Shaping a minibinder for a DNA primase/polymerase domain

The binder covers a helical patch of small and nonpolar side chains on its target, a DNA primase/polymerase bifunctional N-terminal domain-containing protein, and reaches onto the loops nearby. It is a minibinder of 64 residues in three helices.

Target sequence: MTPLQHALECAARGWAVYPVAQDKTPRTPNGHKAASTDPERIRAMHVQFGFVLVGIRTGETSNLAVLDIDRQHNGLEWWRDNRHRLPATRAHRTRSGGLHLYFIHKPGLRCSTARIAPGIDVRAEGGSIIYWPSARLEVLSDAPIAEWPEWLTPAPKPAVAPSWQPLHVTHGDKARNYATAALHNAVQRVAGTTTGSRNAALNAETFSLARFVQSGSLSPTEIAGAMAHAGIAAGLEAAEVQATIASALGSAAR

Starting binder: MTKEERKQKKQIEKDYELLKRMAKESGDPKKLRYVEKMGKFIKENKNDLDALDNVTYYAKVYMQ

Predicted complex (target, then binder):
């Protein structure tokens, strides 16, 4: 099937679509706000901009909410642990190796990142997704679209980043998931530091996390990015954060 | 720079613009200072895209 044919099929399901480039950039000037279910407008958008990928506007417009399970941030761990609690529903493989689970939109549901769990995002009102079957990615389930599970309520804004427990793992990944949880907890501790000890806390926590570099459970770049966030959230200047992290990782490597 | 790295950099830039908008809409001086400092960090570490991707992930959680 062509991308245009995929777009027209999505529209027939009531999903408002818009043209997207191969790099996931919207081809419409107004992004997903241009999304339509009207076949004539969809064909006109194809002539003017070209469907390479098919974007779907989520939320009330398409009556669609998508649970986005991000492999890169351990979302598959949460999915394995919780899939028994999820109703059967339409599921698609994403290009990054994660999952999109399709649900009927729940009024008031908004987009969120990691407010359910690490690597578990919500695409709902104000958001969009890529319809990955238009790029020949696998339809894992074509079950009827279920109602959004009430227990999948994004947490209210936390004062600090969520604390993660050691995660369940596939074969050989237990050490990595433990290290990832330790990283997230260190982020929480540093970001929550209020006065007098912020730089010392950043230094100490970064130095401690370096044990996971030696074991191969975390990379230096993962630690640097996470701890940079924590230092900035604690109110440290970017140059101070960068220098402290580099010093701590360098000292630990000796 | 590879095709994958160009995509990653573009996504980081897109996410940073979203974070700036979220901070502005919040009216919270701490969030406004956060994105200013984050912008400086991105500029100084523009060649470490994986680190930038990770700081962006945590920034989204912080801004919500």
């Amino acid at each position: 099937m062509t991308p245009l044919q995929h777009a027209l099929e999505c529209a027939a399901r009531g999903w408002a679509v818009y043209p997207v480039a191969q790099d996931k950039t919207p081809r419409t000037p107004n992004g997903h706000k241009a999304a339509s279910t009207d076949p004539e407008r969809i064909r006109a958008m194809h002539v003017q901009f070209g469907f390479v990928l098919v974007g779907i506007r989520t939320g009330e417009t398409s009556n669609l909410a998508v649970l986005d399970i991000d492999r890169q941030h351990n979302g598959l761990e949460w999915w394995r642990d919780n899939r028994h609690r999820l109703p059967a529903t339409r599921a698609h493989r994403t290009r990054s190796g994660g999952l999109h689970l399709y649900f009927i939109h729940k009024p008031g549901l908004r987009c969120s990142t990691a407010r359910i769990a690490p690597g578990i995002d919500v695409r709902a009102e104000g958001g969009s997704i890529i319809y990955w079957p238009s790029a020949r990615l696998e339809v894992l389930s074509d079950a009827p679209i279920a109602e959004w599970p009430e227990w999948l309520t994004p947490a209210p804004k936390p004062a600090v980043a969520p604390s993660w427990q050691p995660l369940h793992v596939t074969h050989g990944d237990k050490a990595r998931n433990y290290a990832t949880a330790a990283l997230h907890n260190a982020v929480q501790r540093v970001a929550g530091t209020t006065t007098g000890s912020r730089n010392a806390a950043l230094n100490a926590e970064t130095f401690s996390l370096a044990r996971f570099v030696q074991s191969g459970s975390l990379s230096p770049t993962e630690i640097a990015g996470a701890m940079a966030h924590a230092g900035i959230a604690a109110g440290l200047e970017a140059a101070e954060v960068q220098a402290t992290i580099a010093s701590a990782l360098g000292s630990a490597a000796r | 720079m590879t095709k994958e790295e160009r995509k990653q950099k573009k996504q980081i830039e897109k996410d940073y613009e979203l974070l700036k908008r979220m901070a502005k809409e919040s009216g919270d001086p701490k969030k406004l200072r956060y994105v200013e400092k984050m912008g400086k960090f991105i500029k100084e570490n523009k060649n470490d895209l994986d680190a930038l991707d990770n700081v962006t992930y945590y920034a989204k959680v912080y801004m919500q």

Every structure and binding effect here is computed, and none is measured. Mutations always refer to the binder. Each mutant is built on and compared with the current lead, initially the starting binder.

Y34 hydrogen-bonds to target H229 and lies against H229, I232 and A233, while N45 hydrogen-bonds to target Q242. What is the call on Y34N with N45L: keep, cut or indifferent?

Prediction: Cut; modelled binding is far worse, and no reliable pose emerges. Losing the aromatic ring, the bond to Q242 or both could be responsible.

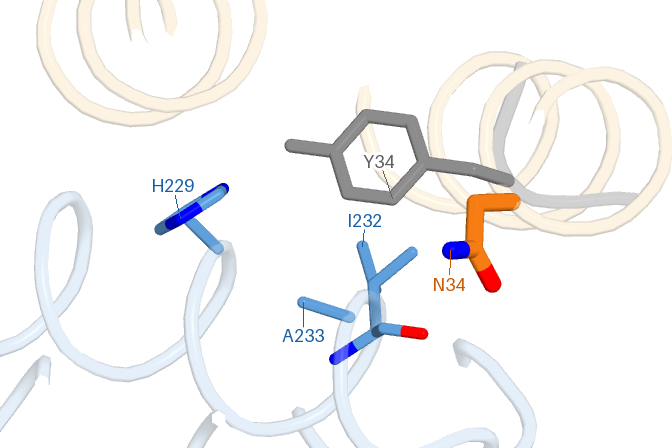
Y34N beside target H229, I232 and A233, with the old side chain gray, the new one orange and target residues blue. Only one of the repeated predictions is pictured each time, with dashes for its possible hydrogen bonds; a bond that most other predictions lack is treated as absent in the text.

F41, on helix 2 with Y34, rests against target A228 and I232. What happens to binding with Y34V and F41K?

Prediction: It is expected to weaken. The binder sits differently, with V34 making no lasting contact and K41 forming a salt bridge to target E138. That charge pair probably cannot replace two rings covering a nonpolar surface.

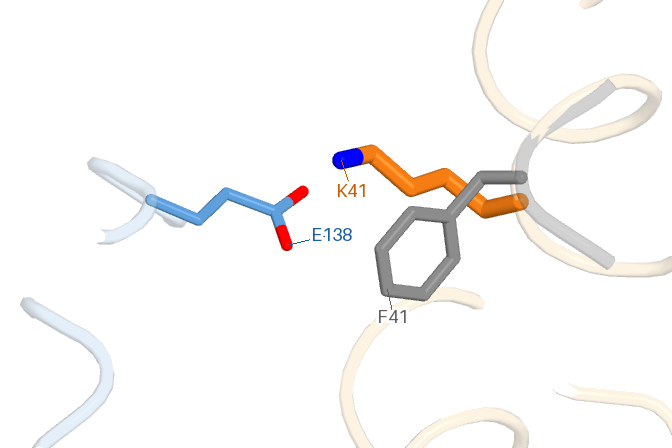
F41K with target E138.

Y58, on helix 3, touches target W164, H184, V187, A226 and H229, and hydrogen-bonds to H184. Does binding go down when Y58S is paired with Y34H, which alters another partner of H229?

Prediction: Yes, computed binding falls steeply, leaving no dependable pose. Serine is likely too short to fill the tyrosine's site, though the smaller, more polar ring at 34 may also cost something.

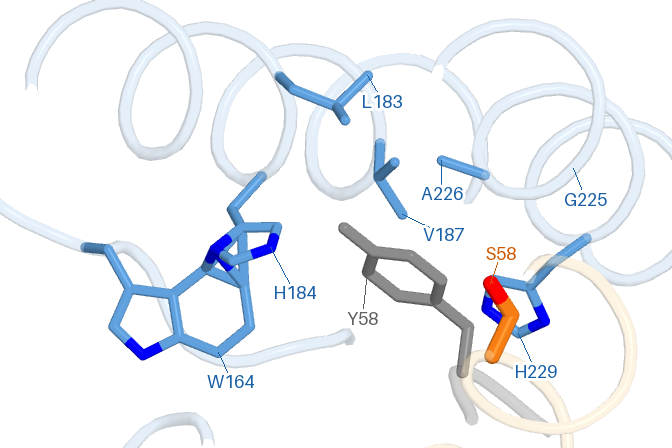
Y58S among target W164, H184, V187, A226 and H229.

K10, on helix 1, has no regular target partner, whereas Y58 is well surrounded. Do K10N and Y58M strengthen or weaken the complex?

Prediction: They greatly weaken the modelled complex, and the binder's placement becomes uncertain. Methionine is nonpolar but lacks the flat ring and hydroxyl, which suggests that hydrophobicity is not enough here. An effect of K10N cannot be excluded.

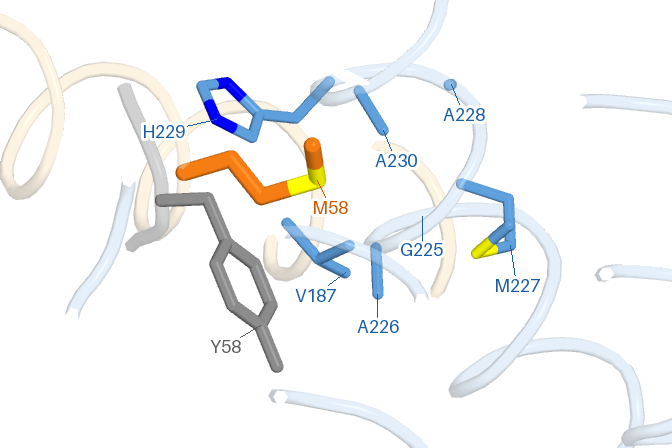
Y58M near target V187, A226 and H229.

K37, on helix 2, forms a salt bridge with target E237 and a hydrogen bond to the backbone of G235, while N45 bonds to target Q242. Are K37M and N45K a pair to keep, to cut or to treat as neutral?

Prediction: Cut; predicted binding is much worse, with no convincing pose. Methionine cannot make lysine's polar contacts, and lysine may fit poorly at 45, but the two effects cannot be separated.

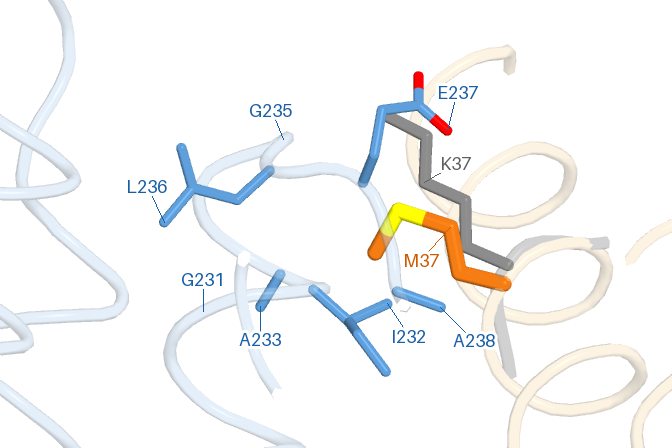
K37M beside target I232, G235 and E237.

V55, on helix 3, sits against target G225, A228 and H229. The terminal Q64 touches target S112 and T113, bonding to the latter's backbone. How does binding respond to V55S with Q64F?

Prediction: It drops sharply in the model, and no pose can be trusted. Serine probably covers the nonpolar patch poorly, while phenylalanine gives up glutamine's side-chain hydrogen bonding.

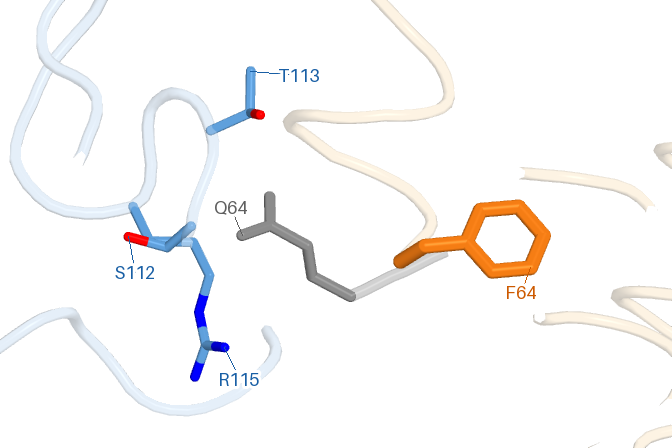
Q64F near target S112, T113 and R115.

E44, on helix 2, only grazes target A238, A239 and Q242. Y57, on helix 3, touches target H73 and A114 and bonds to the backbone of G119. Does binding fall after E44L and Y57K?

Prediction: No, predicted binding rises greatly, and this mutant becomes the current lead. In a shifted pose, L44 settles onto A238 and A239, while K57 has no stable partner. Binder K37 and M38 gain contact with target I232, as N54 leaves target G225 and Y58 leaves target V187. Leucine plausibly suits the alanines better than a charged glutamate does, although removing Y57 may also permit the shift.

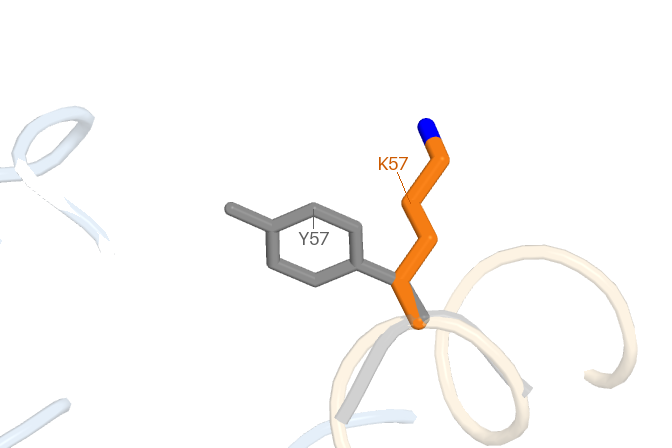
Y57K, with no target residue close enough to draw.

Binder K24, on helix 1, brushes target T25, and Y58 now contacts target H184, A226 and H229. Is the complex stronger or weaker with K24T and Y58K?

Prediction: Far weaker by computation, with no well-defined pose. Putting a charge in the tyrosine's largely nonpolar site is the likelier cause, though K24T may contribute.

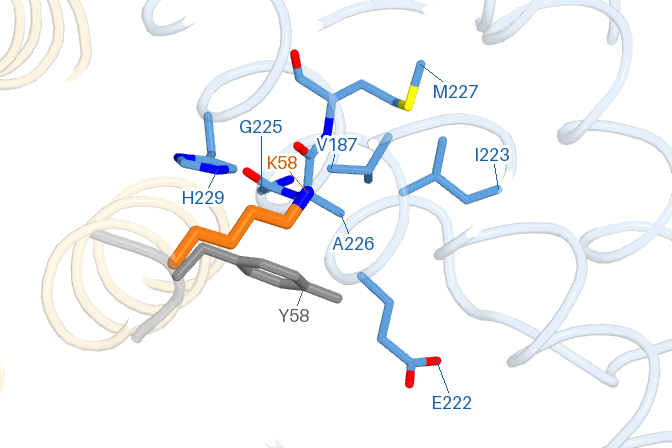
Y58K near target V187, A226 and H229.

L44 lies on target A238 and A239. What is the verdict on L44F: keep, cut or indifferent?

Prediction: Cut; expected binding worsens. F44 reaches the same alanines, and binder M22, S26 and P29 gain contacts, but K37 loses its packing against target I232 and Y58 against target H184. The bulkier ring may nudge the binder out of its better fit.

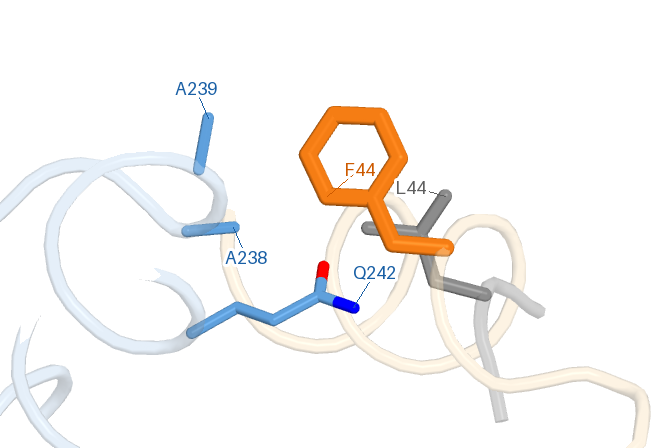
L44F beside target A238, A239 and Q242.

Q64 has no lasting contact in the current lead. What happens if Q64S accompanies L44F, which replaces the leucine on the target's alanines?

Prediction: Modelled binding gets weaker, so the lead stands. F44 again touches target A238 and A239, and S64 finds no partner, apparently offering nothing to offset the ring.

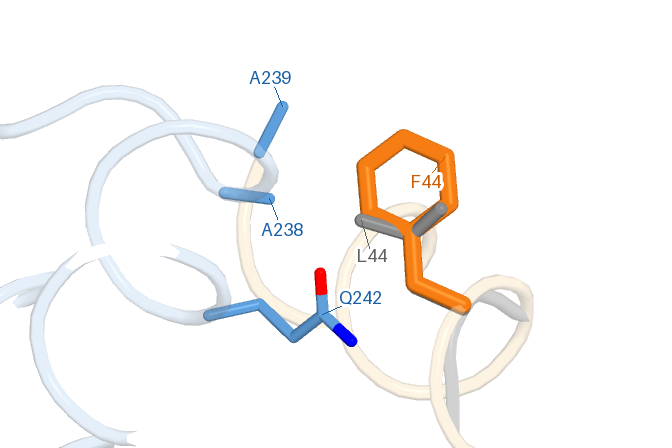
L44F in the double mutant, with target A238, A239 and Q242.

M63, at the end of helix 3, makes no consistent target contact. Does binding go down with M63I?

Prediction: No, it is predicted to stay level, and M63 is retained. I63 is also unengaged. New contacts elsewhere, including binder Q64 with target R115, may balance losses such as the bond from Y58 to target H184.

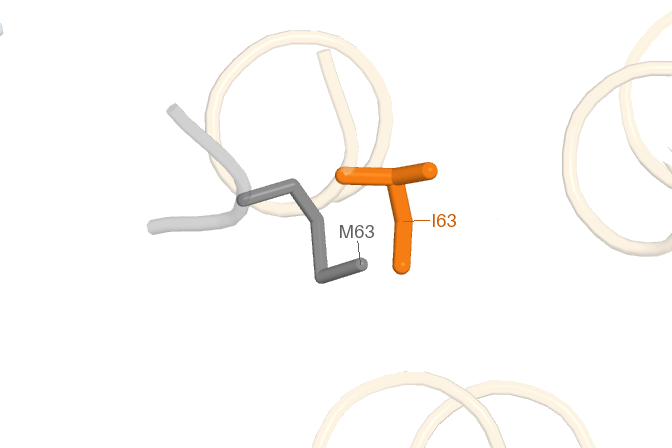
M63I, with no target residue near enough to show.

E25, on helix 1, skims target K24, while D48, in a binder loop, has no regular partner. Do E25F and D48E strengthen or weaken the complex?

Prediction: They strengthen the computed complex, and both enter the current lead. F25 lies against target R123, and E48 remains free. Binder R21 gains target H73 and binder P29 gains target G31, while M38 leaves target I232. Better seating of helix 1 may help, but neither mutation can take the credit alone.

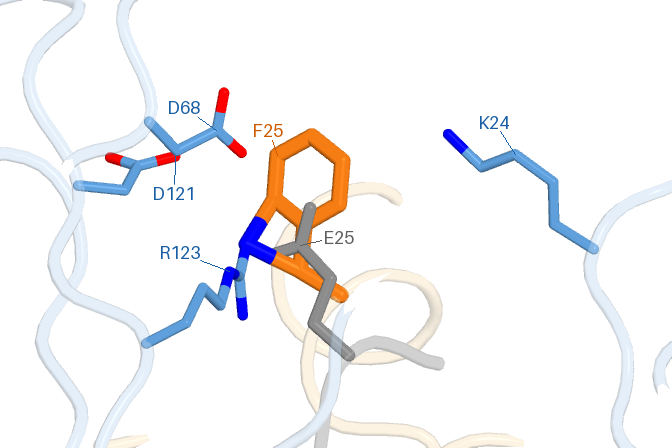
E25F among target K24, D68, D121 and R123.

V55 still touches target G225, A228 and H229. Is V55L a keep, a cut or a matter of indifference?

Prediction: Keep; predicted binding improves, and V55L joins the current lead. L55 has the same partners, and binder A51 now reaches target T221. Glycine and alanine leave a shallow hollow on a helix, which the longer leucine probably fills more fully.

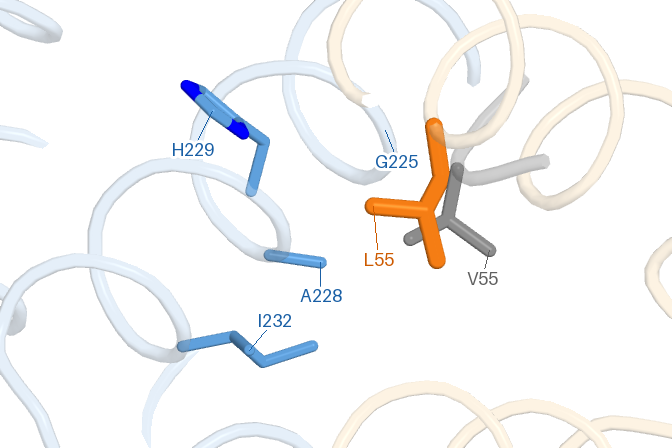
V55L against target G225, A228, H229 and I232.

F25 rests on target R123, and K37 runs along target I232 and G235 to pair with E237. What do F25E and K37R do to binding?

Prediction: Very little in the model, so neither is adopted. E25 forms salt bridges with target K24 and R123, and R37 keeps lysine's contacts. Either long, positive side chain seems to serve at 37.

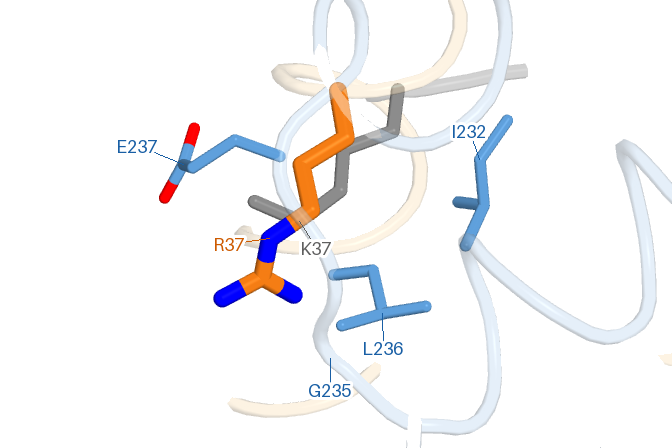
K37R beside target I232, G235, L236 and E237.

R21, on helix 1, forms salt bridges with target D70 and D121 and touches H73. Does binding decline after R21K?

Prediction: No, computed binding holds level, and the lead keeps R21. K21 only brushes target Q72, and Y58 loses touch with target W164. The salt bridges may bring little net benefit, since water competes for exposed charges.

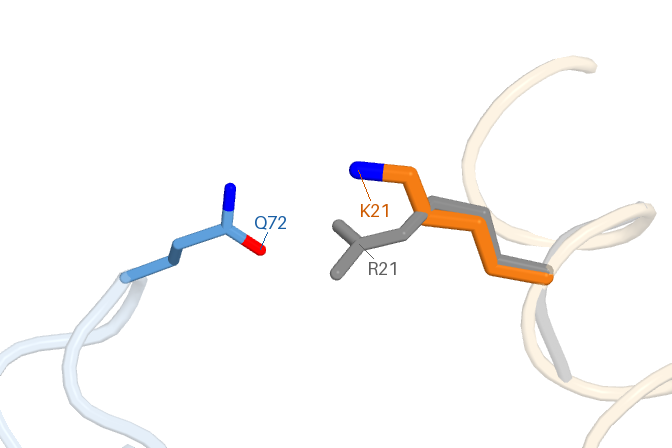
R21K with target Q72.

F25 has target R123 as its partner. Does F25E on its own strengthen or weaken the complex?

Prediction: Neither; expected binding is about the same, and F25 stays. E25 pairs with target K24 and R123 but lies near the negative D68 and D121, so attraction and repulsion may offset each other. The ring appears dispensable here, and the contacts leave the earlier gain from E25F with D48E unexplained.

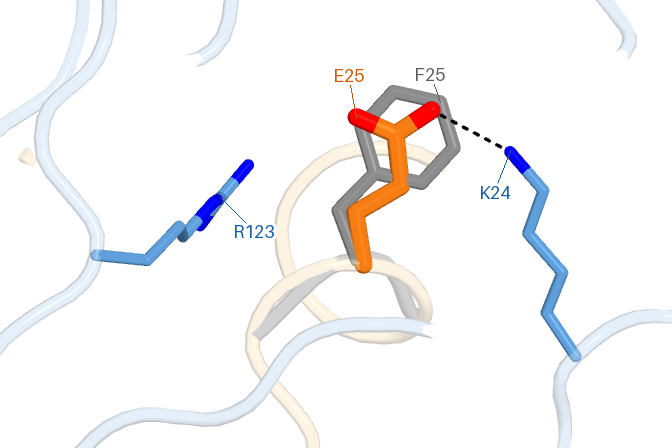
F25E with target K24 and R123.

Binder P29, on helix 2, touches the target loop at P29, N30 and G31, while R21 engages target D70, D121 and H73. What is the call on R21K with P29K: keep, cut or indifferent?

Prediction: Indifferent; modelled binding is flat, and the lead is unchanged. Neither lysine holds a target contact, suggesting that these interactions are optional.

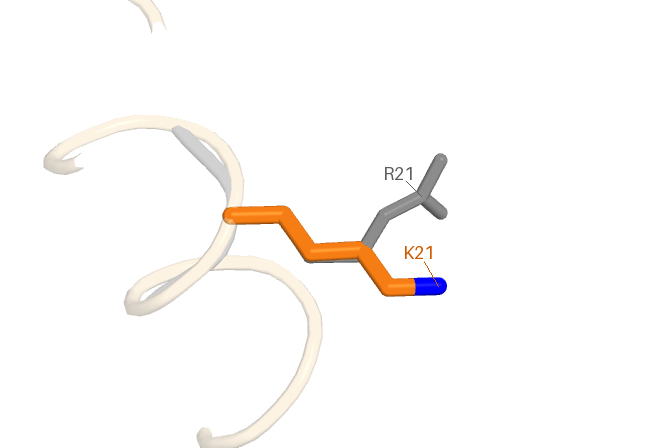
R21K in the double mutant, with no target residue close enough to draw.

The best design overall carries E25F, E44L, D48E, V55L and Y57K. It is predicted to bind far better than the starting binder, with a confidently modelled interface.

Final binder: MTKEERKQKKQIEKDYELLKRMAKFSGDPKKLRYVEKMGKFIKLNKNELDALDNLTKYAKVYMQ

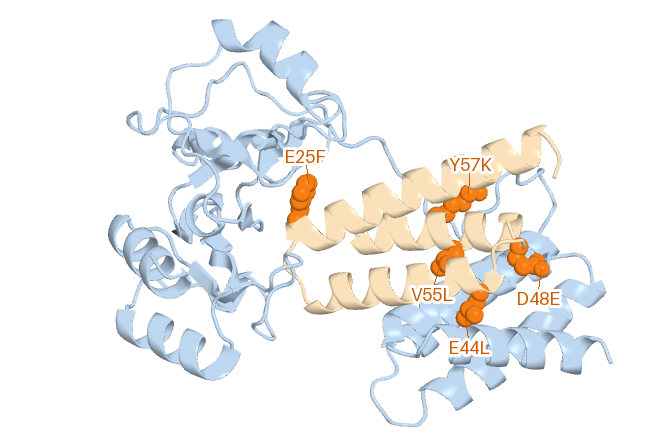
The whole final complex, with the target pale blue, the binder pale orange and side chains that differ from the start as orange spheres.

The predictions favor a binder whose helices 2 and 3 cover the target from G225 to A239 with well-fitted nonpolar side chains. Single mutations give the clearest advice: leucine is preferred to valine at binder position 55, and to phenylalanine at 44. Paired mutations support, less directly, tyrosines at 34 and 58 around target H229, phenylalanine at 41 over target A228 and I232, and lysine or arginine at 37 facing target E237.

Binder positions 21, 25, 29 and 63 tolerate the alternatives tried, and 57 need not be aromatic. The changes to avoid, on these predictions, are shrinking or charging the aromatic residues at 34, 41 and 58 and adding a ring at 44. Serine at 55, loss of the charge at 37 and replacement of N45 also deserve caution, although each appears only alongside another mutation.